# Side-chain substitutions in a minibinder against a DUF4265 protein

The target is a DUF4265 domain-containing protein from Rhodanobacteraceae.

Target sequence: MPGLVKVFFSIQPDEDGYPDVGSESVWARPAGSPDTYTIDNIPFFARQAGLGDTVRAPLQDGVRWFDRVLVESPNSLFRVVCFDENSVDAVADALRSLGCVTEYFKARNLLAVSVPGGDVLEAAEAYLNRQEGAGVLDFEGAIYRE

Starting binder sequence: MKSKYNIEALEEILFIAIRKMKRRGFIEIAKLLKEIVELNDKEKLDKAVEVMKGFYKKGKEEAIRELKEILKEN

The predicted pose of the binder on its target:
């Protein structure tokens, strides 16, 4: 698509070997300065940057590798797994109705959630905690923006 | 009841559980979950997910017993 490029994150597995990938790419838009891009979708595994962040990612041998965040967006990044695959659509719809953006990686059962700050963050956390307590899902934060 | 999820989807659930159990200090549960993940056996992964789905109702001691039972199955 016009104006979009791929930015790659290097992924380091944790002590348990998770995740089992070495890199992840996301779509980004040029931000007006050389090697500078605004992240345009939600990473499923990377923890270094999220939706709306402006990052430095210089081209190295045909690949734009994430270097650092230049301007933080107000968006937090959460990752959600539903215990029942039939709950995924309802959970995603609920988060979107609260003001979040969601992307779903069906093969991995992983719902990535970008959460605006302020009242939306409070509402999304309350919703997720309530659903966790009801045995519907589990979740964790990858990036907290306060 | 068996989930429609494949192994990779079940593992995603279990890895979040492992990280959360470690953070909460339930180290034995995290170890048992990791051992079950390493078996790469869908039926055992399904059972482990059901144990963790019910964790708040069953409590730590029951979860440990159930996870150990899963590891013993042939």
């Amino acid at each position: 698509m016009p104006g979009l490029v791929k930015v790659f994150f290097s992924i380091q597995p944790d002590e348990d070997g998770y995740p089992d990938v070495g890199s992840e790419s996301v779509w980004a838009r040029p931000a007006g300065s050389p090697d500078t891009y605004t992240i345009d979708n939600i990473p499923f595994f990377a923890r270094q940057a999220g939706l709306g962040d402006t990052v430095r990612a210089p081209l190295q041998d045909g690949v734009r590798w994430f270097d650092r965040v230049l301007v933080e967006s107000p968006n937090s990044l959460f990752r959600v797994v539903c215990f029942d695959e039939n709950s995924v659509d309802a959970v995603a719809d609920a988060l979107r109705s609260l003001g979040c953006v969601t992307e779903y990686f069906k093969a991995r059962n992983l719902l990535a959630v970008s959460v605006p700050g302020g009242d939306v963050l409070e509402a999304a956390e309350a919703y997720l905690n309530r659903q966790e307590g009801a045995g519907v899902l589990d979740f964790e934060g990858a990036i907290y923006r306060e | 009841m068996k989930s429609k999820y494949n192994i990779e989807a079940l593992e995603e659930i279990l890895f979040i559980a492992i990280r959360k159990m470690k953070r909460r200090g339930f180290i034995e549960i995290a170890k048992l979950l990791k051992e079950i993940v390493e078996l790469n056996d869908k039926e055992k992964l399904d059972k482990a997910v059901e144990v963790m789905k019910g964790f708040y109702k069953k409590g730590k001691e029951e979860a440990i017993r159930e996870l150990k039972e899963i590891l013993k199955e042939n």

All structures and binding outcomes here are computed predictions, and none is an experimental measurement.

## 1. E12L

Glu12, on the binder's first helix, hydrogen-bonds to target Tyr18, forms a salt bridge with Arg108, and lies against both, as well as Val81 and Leu110. Leucine leaves predicted binding about the same, so the starting design remains the reference. Leu12 gives up the polar bonds but touches the same neighbors, suggesting that nonpolar contact can stand in for them.

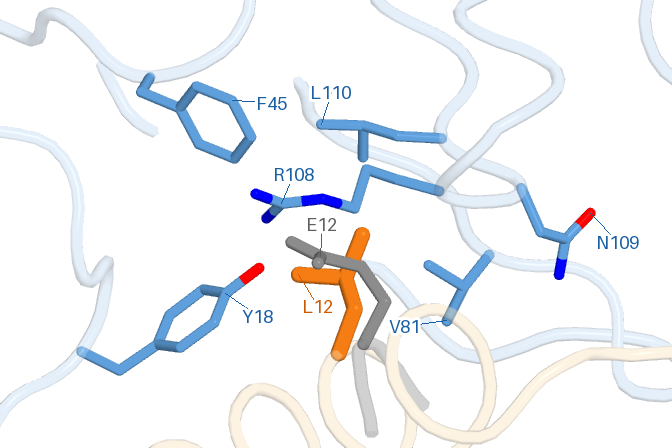
E12L, with the old side chain in gray, the new one in orange, and target residues including Tyr18, Val81, Arg108 and Leu110 in blue. Only one of the repeated predictions is pictured each time, with dashes for its possible hydrogen bonds; a bond that most other predictions lack is treated as absent in the text.

## 2. R19N

Two turns along the helix, binder Arg19 rests against target Tyr18 and pairs with Glu140. The calculation disfavors asparagine. Asn19 only grazes target Asp14, Tyr18 and Glu140, probably because a short, neutral amide has neither the reach to cover the ring nor the charge to hold the carboxylate.

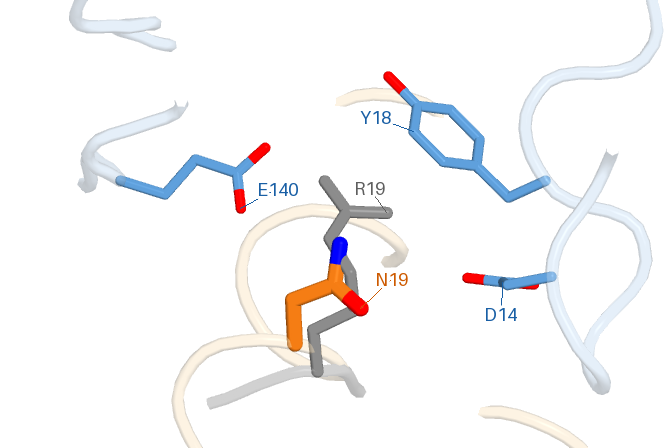
R19N with target Asp14, Tyr18 and Glu140.

## 3. V49W

Val49, on the binder's third helix, sits against target Phe83. Tryptophan is predicted to weaken binding greatly. The mutant cannot be placed reliably on the target, so there are no new contacts to read. The indole may simply be too large for a space that suits valine.

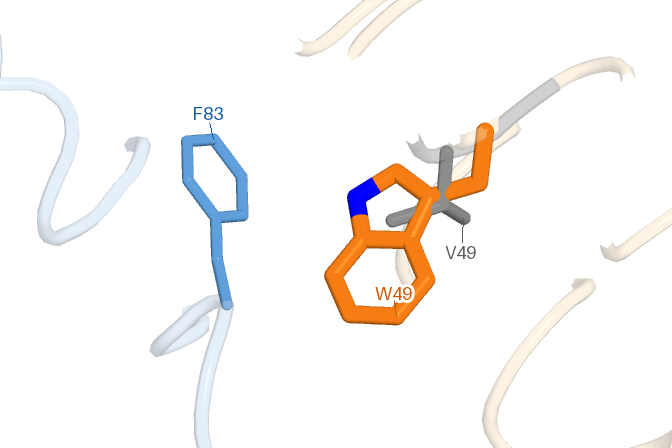
V49W with target Phe83.

## 4. I13P

Binder Ile13, in the first helix, contacts the hydrophobic pair of target Val81 and Phe83. With proline, predicted binding is essentially unchanged. Pro13 keeps Val81 and loses Phe83, while binder Glu8 and Ala9 pick up contacts with target Arg108. Proline usually strains a helix, and these gains may help offset its cost.

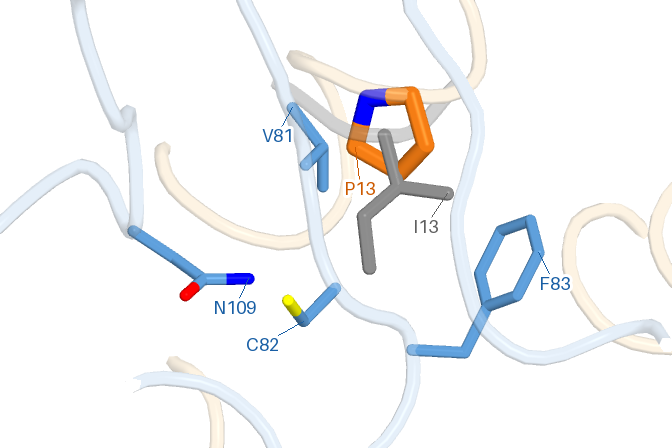
I13P with target Val81, Cys82, Phe83 and Asn109.

## 5. K4G

Lys4, in the binder's N-terminal loop, makes only glancing contact with target Glu85. Glycine is favored by the calculation, and this mutant becomes the reference. Gly4 is just as marginal a neighbor of Glu85, so the contacts do not explain the gain.

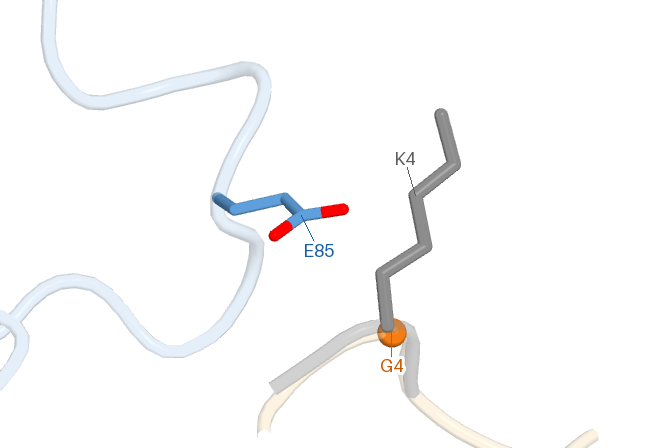
K4G with target Glu85.

## 6. A9G

In the new reference, Ala9 of the binder's first helix just brushes target Ala107, Arg108 and Asn109. Removing its methyl group makes no appreciable difference to predicted binding, and alanine stays. Gly9 skims the same residues, which suggests that the methyl contributes little.

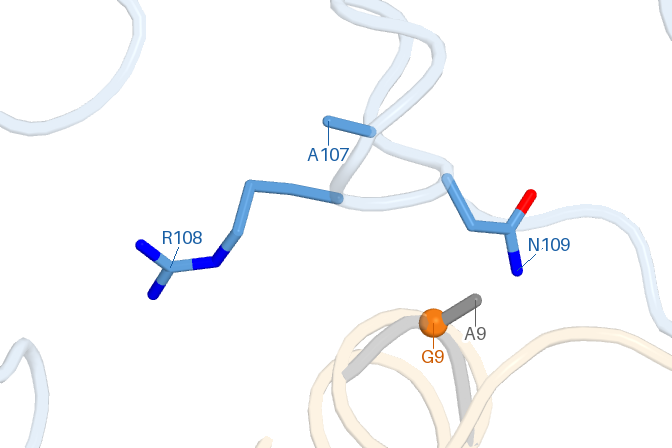
A9G with target Ala107, Arg108 and Asn109.

## 7. A9L

The same binder alanine, at the edge of target residues 107 to 109, now becomes leucine. This substitution is strongly disfavored by the calculation. Leu9 does settle against target Arg108, but binder Glu12 loses target Val81 and Leu110, and binder Ile16 loses target Asp138. The larger side chain seems to prop the helix away from the target's strands, which would also explain why glycine and alanine both fit.

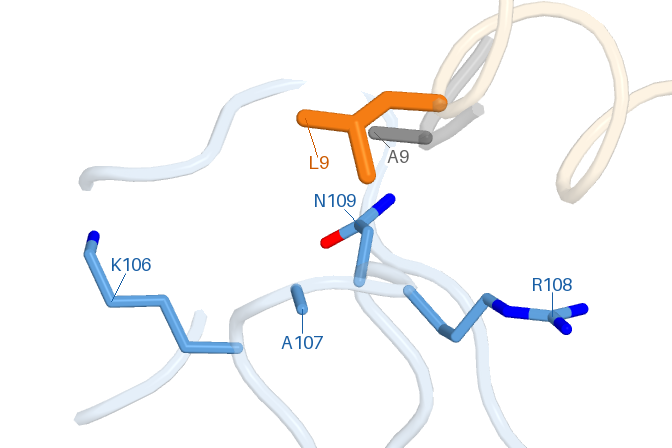
A9L with target Lys106, Ala107, Arg108 and Asn109.

## 8. K22D

Binder Lys22, toward the end of the first helix, forms salt bridges with Glu15 and Asp16 in a target loop. Predicted binding falls sharply with aspartate, and the calculation finds no trustworthy arrangement of the complex. The likely cause is charge reversal, which removes the bridges and brings a carboxylate up to an already acidic loop.

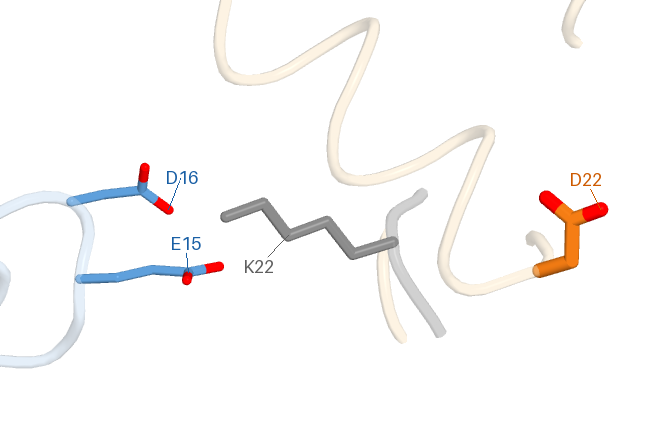
K22D laid onto the earlier design's pose, with target Glu15 and Asp16.

## 9. I16F

From the middle of the first helix, binder Ile16 touches Val81 and Asp138 on the target's strands. Phenylalanine is predicted to strengthen binding, and it joins Gly4 in the reference.

The ring keeps both contacts and extends to target Arg79, Val80, Leu110, Phe139 and Glu140. A broad, flat side chain probably covers this surface more fully than isoleucine, meeting both hydrophobic residues and the nonpolar parts of charged ones. That appears to outweigh the loss of a hydrogen bond from binder Lys20 to the backbone of target Phe139.

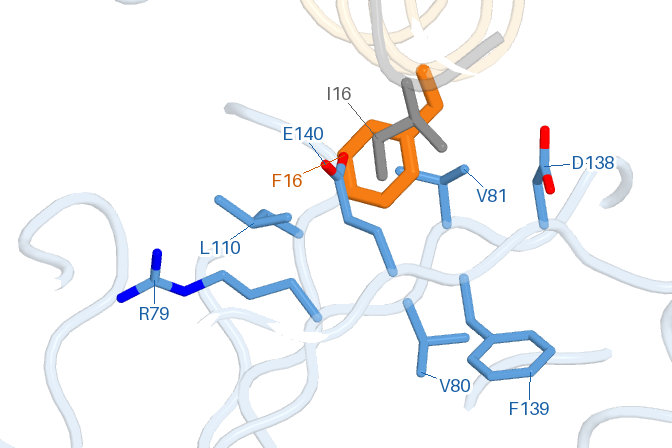
I16F with target Arg79, Val80, Val81, Leu110, Asp138, Phe139 and Glu140.

## 10. I13T

Binder Ile13 still lies against target Val81 and Phe83. The calculation has no clear preference between it and threonine, so the reference stands. Thr13, also β-branched, keeps both contacts and adds a hydrogen bond to target Asn109, while binder Glu12 slips off Val81. The new bond may do no more than repay the cost of taking a hydroxyl out of water.

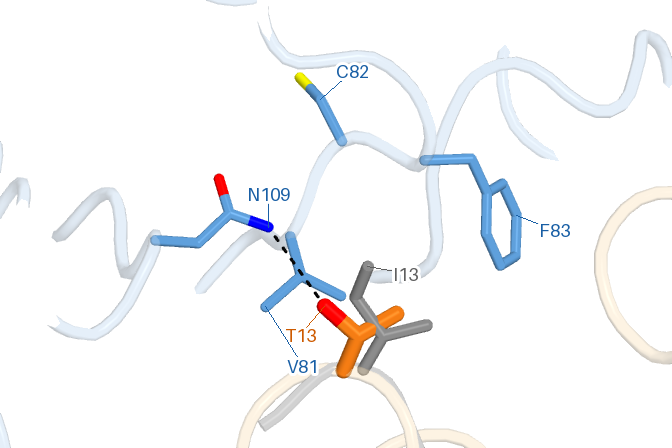
I13T with target Val81, Cys82, Phe83 and Asn109.

## 11. F15L

Phe15, on the binder's first helix, leans on target Tyr18. A large loss of predicted binding follows its replacement by leucine. Leu15 still reaches Tyr18, but binder Glu12 parts from target Val81 and Leu110, and binder Phe16 from target Asp138. The same positions lose the same partners in A9L, so the aromatic ring may help seat the whole helix in a way that leucine cannot.

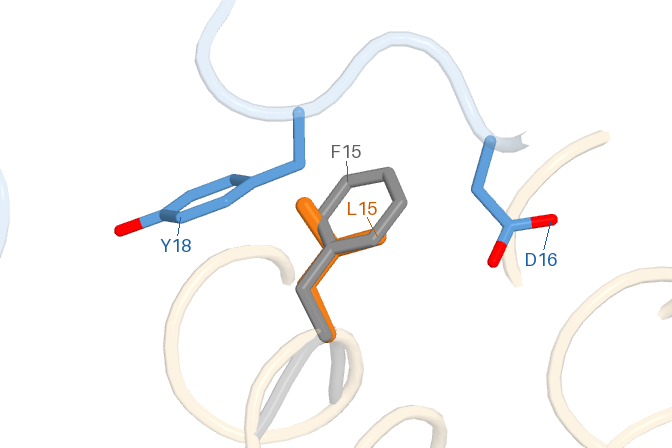
F15L with target Asp16 and Tyr18.

## 12. Y5R

Tyr5, in the binder's N-terminal loop, hydrogen-bonds to target Asn109 and the backbone of Cys82 and Glu85, and nestles among Asp84, Glu85 and Asn109. Arginine comes out about even in the calculation and is not carried forward. Arg5 touches Glu85 and bonds to the backbone of target Phe83. A positive charge beside acidic residues may make up for the lost contacts, or the tyrosine's network may be worth less than it looks.

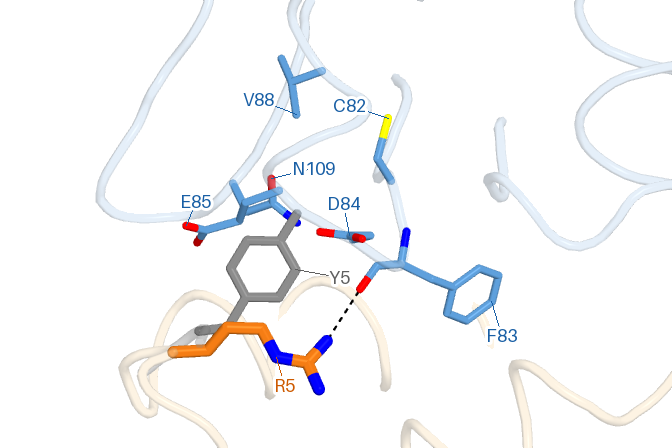
Y5R with target Cys82, Phe83, Asp84, Glu85, Val88 and Asn109.

## 13. S3T

Ser3, in the same binder loop, has no persistent contact with the target. Threonine is neither favored nor disfavored by the calculation. Thr3 finds no lasting partner either, as one might expect of a conservative substitution outside the interface. Elsewhere, binder Lys34 loses its salt bridge to target Asp16 without evident cost.

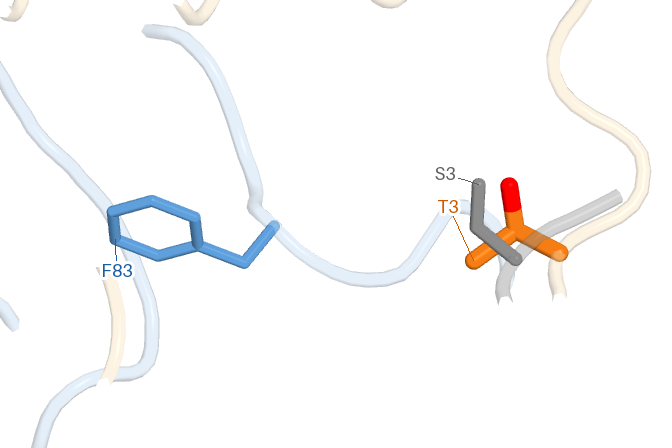
S3T with target Phe83.

## 14. E8D

Binder Glu8, early in the first helix, lies just within reach of target Ala107 and Arg108. Predicted binding holds steady when it is shortened to aspartate. Asp8 keeps the charge and the same faint contacts, so the target probably sees little difference.

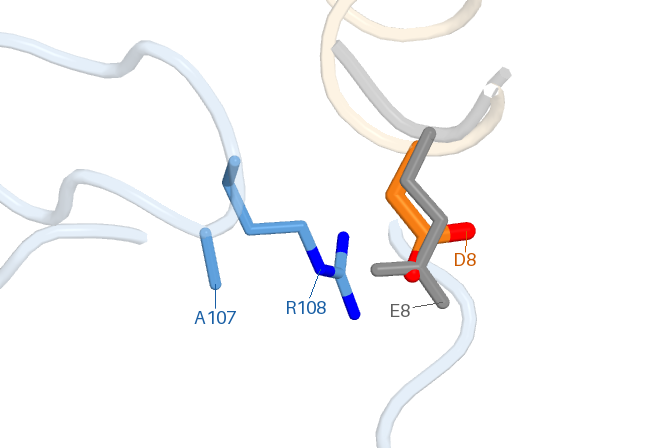
E8D with target Ala107 and Arg108.

## 15. E12T

In this reference, binder Glu12 hydrogen-bonds to target Tyr18 and contacts Tyr18, Val81, Arg108 and Leu110. Threonine is predicted to bind about equally well, and glutamate stays. Thr12 trades those contacts for a hydrogen bond to the Arg108 backbone. New salt bridges, from binder Glu8 to target Arg108 and from binder Arg19 to target Asp14, may make up the difference.

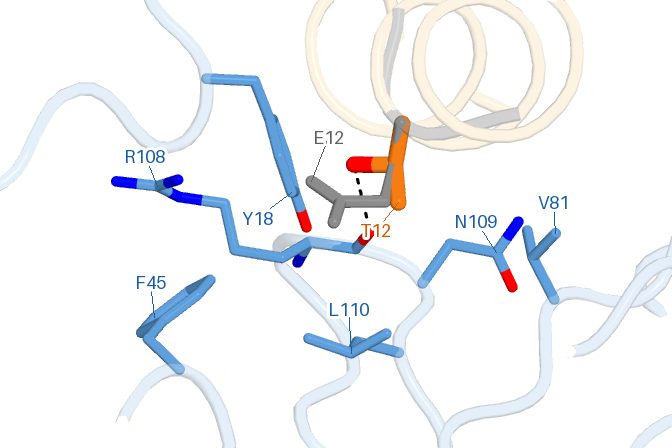
E12T with target Tyr18, Phe45, Val81, Arg108, Asn109 and Leu110.

## 16. G4K

Binder Gly4, which only skirts target Glu85, returns to the original lysine, now with Phe16 present. The calculation shows no real change, and glycine is retained. Lys4 again makes little contact with Glu85. Since the reversal has no clear cost, the earlier gain from K4G either depends on the rest of the sequence or partly reflects variability in the prediction.

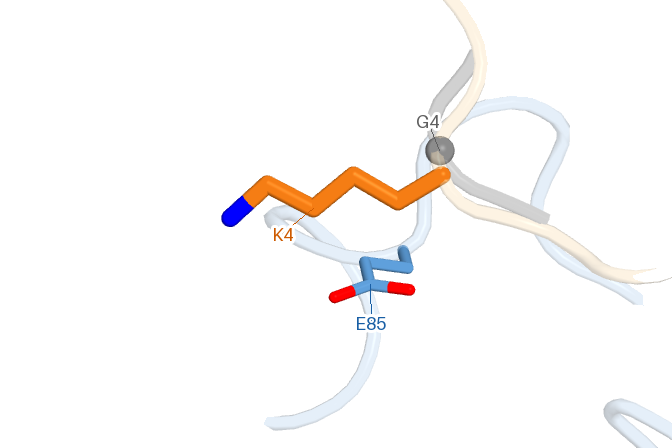
G4K with target Glu85.

## 17. G4H

Binder Gly4, still on the fringe of target Glu85, is changed to histidine. Predicted binding stays level, and the reference is unchanged. His4 makes a backbone hydrogen bond to Glu85, but such a bond in a peripheral loop probably adds little where water can compete for it.

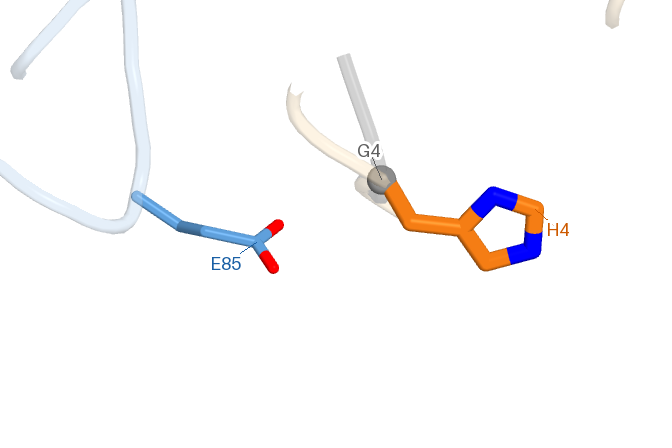
G4H with target Glu85.

## The resulting design

The best design carries K4G and I16F. It is predicted to bind more strongly than the starting design, and its interface is modelled with confidence.

Final binder sequence: MKSGYNIEALEEILFFAIRKMKRRGFIEIAKLLKEIVELNDKEKLDKAVEVMKGFYKKGKEEAIRELKEILKEN

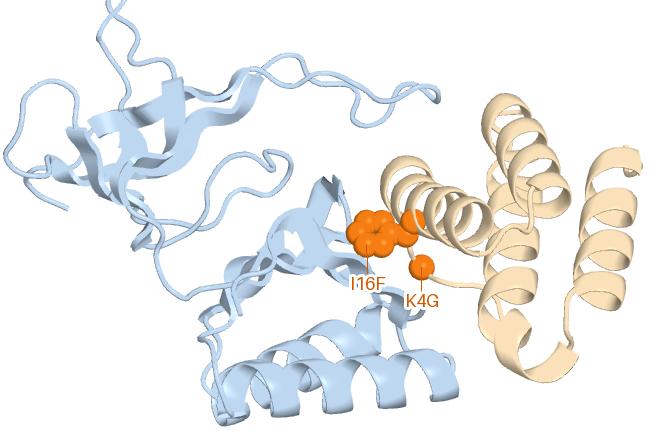
The final complex, with the target in pale blue, the binder in pale orange, and the K4G and I16F substitutions marked by orange spheres.

## What this target wants from a binder

The predictions favor a helix seated closely against the target's strands around Val81 and Leu110, with aromatic residues at its center. Phenylalanine at binder position 16 covers that surface more broadly than isoleucine and gives the best-explained gain. At position 15, phenylalanine is much preferred to leucine against target Tyr18. Beside this core, binder Ile13, Val49 and Lys53 meet target Phe83.

Around the core the target is largely acidic, and the predictions favor long, basic side chains there: binder Arg19 for target Glu140, and binder Lys22 for target Glu15 and Asp16. Binder Lys20, Arg23 and Arg24 add modelled salts bridges to the patch formed by target Glu132, Asp138 and Glu140, though no substitution tests them.

Binder position 9 is best kept small, as alanine or glycine. Positions 3, 5, 8, 12 and 13 accept the substitutions tried without improving, even where the original residue has extensive contacts, and the preference for glycine at position 4 is uncertain. What the predictions disfavor is leucine-sized bulk at position 9, tryptophan at 49, leucine in place of the ring at 15, a short neutral residue at 19, and a negative charge at 22.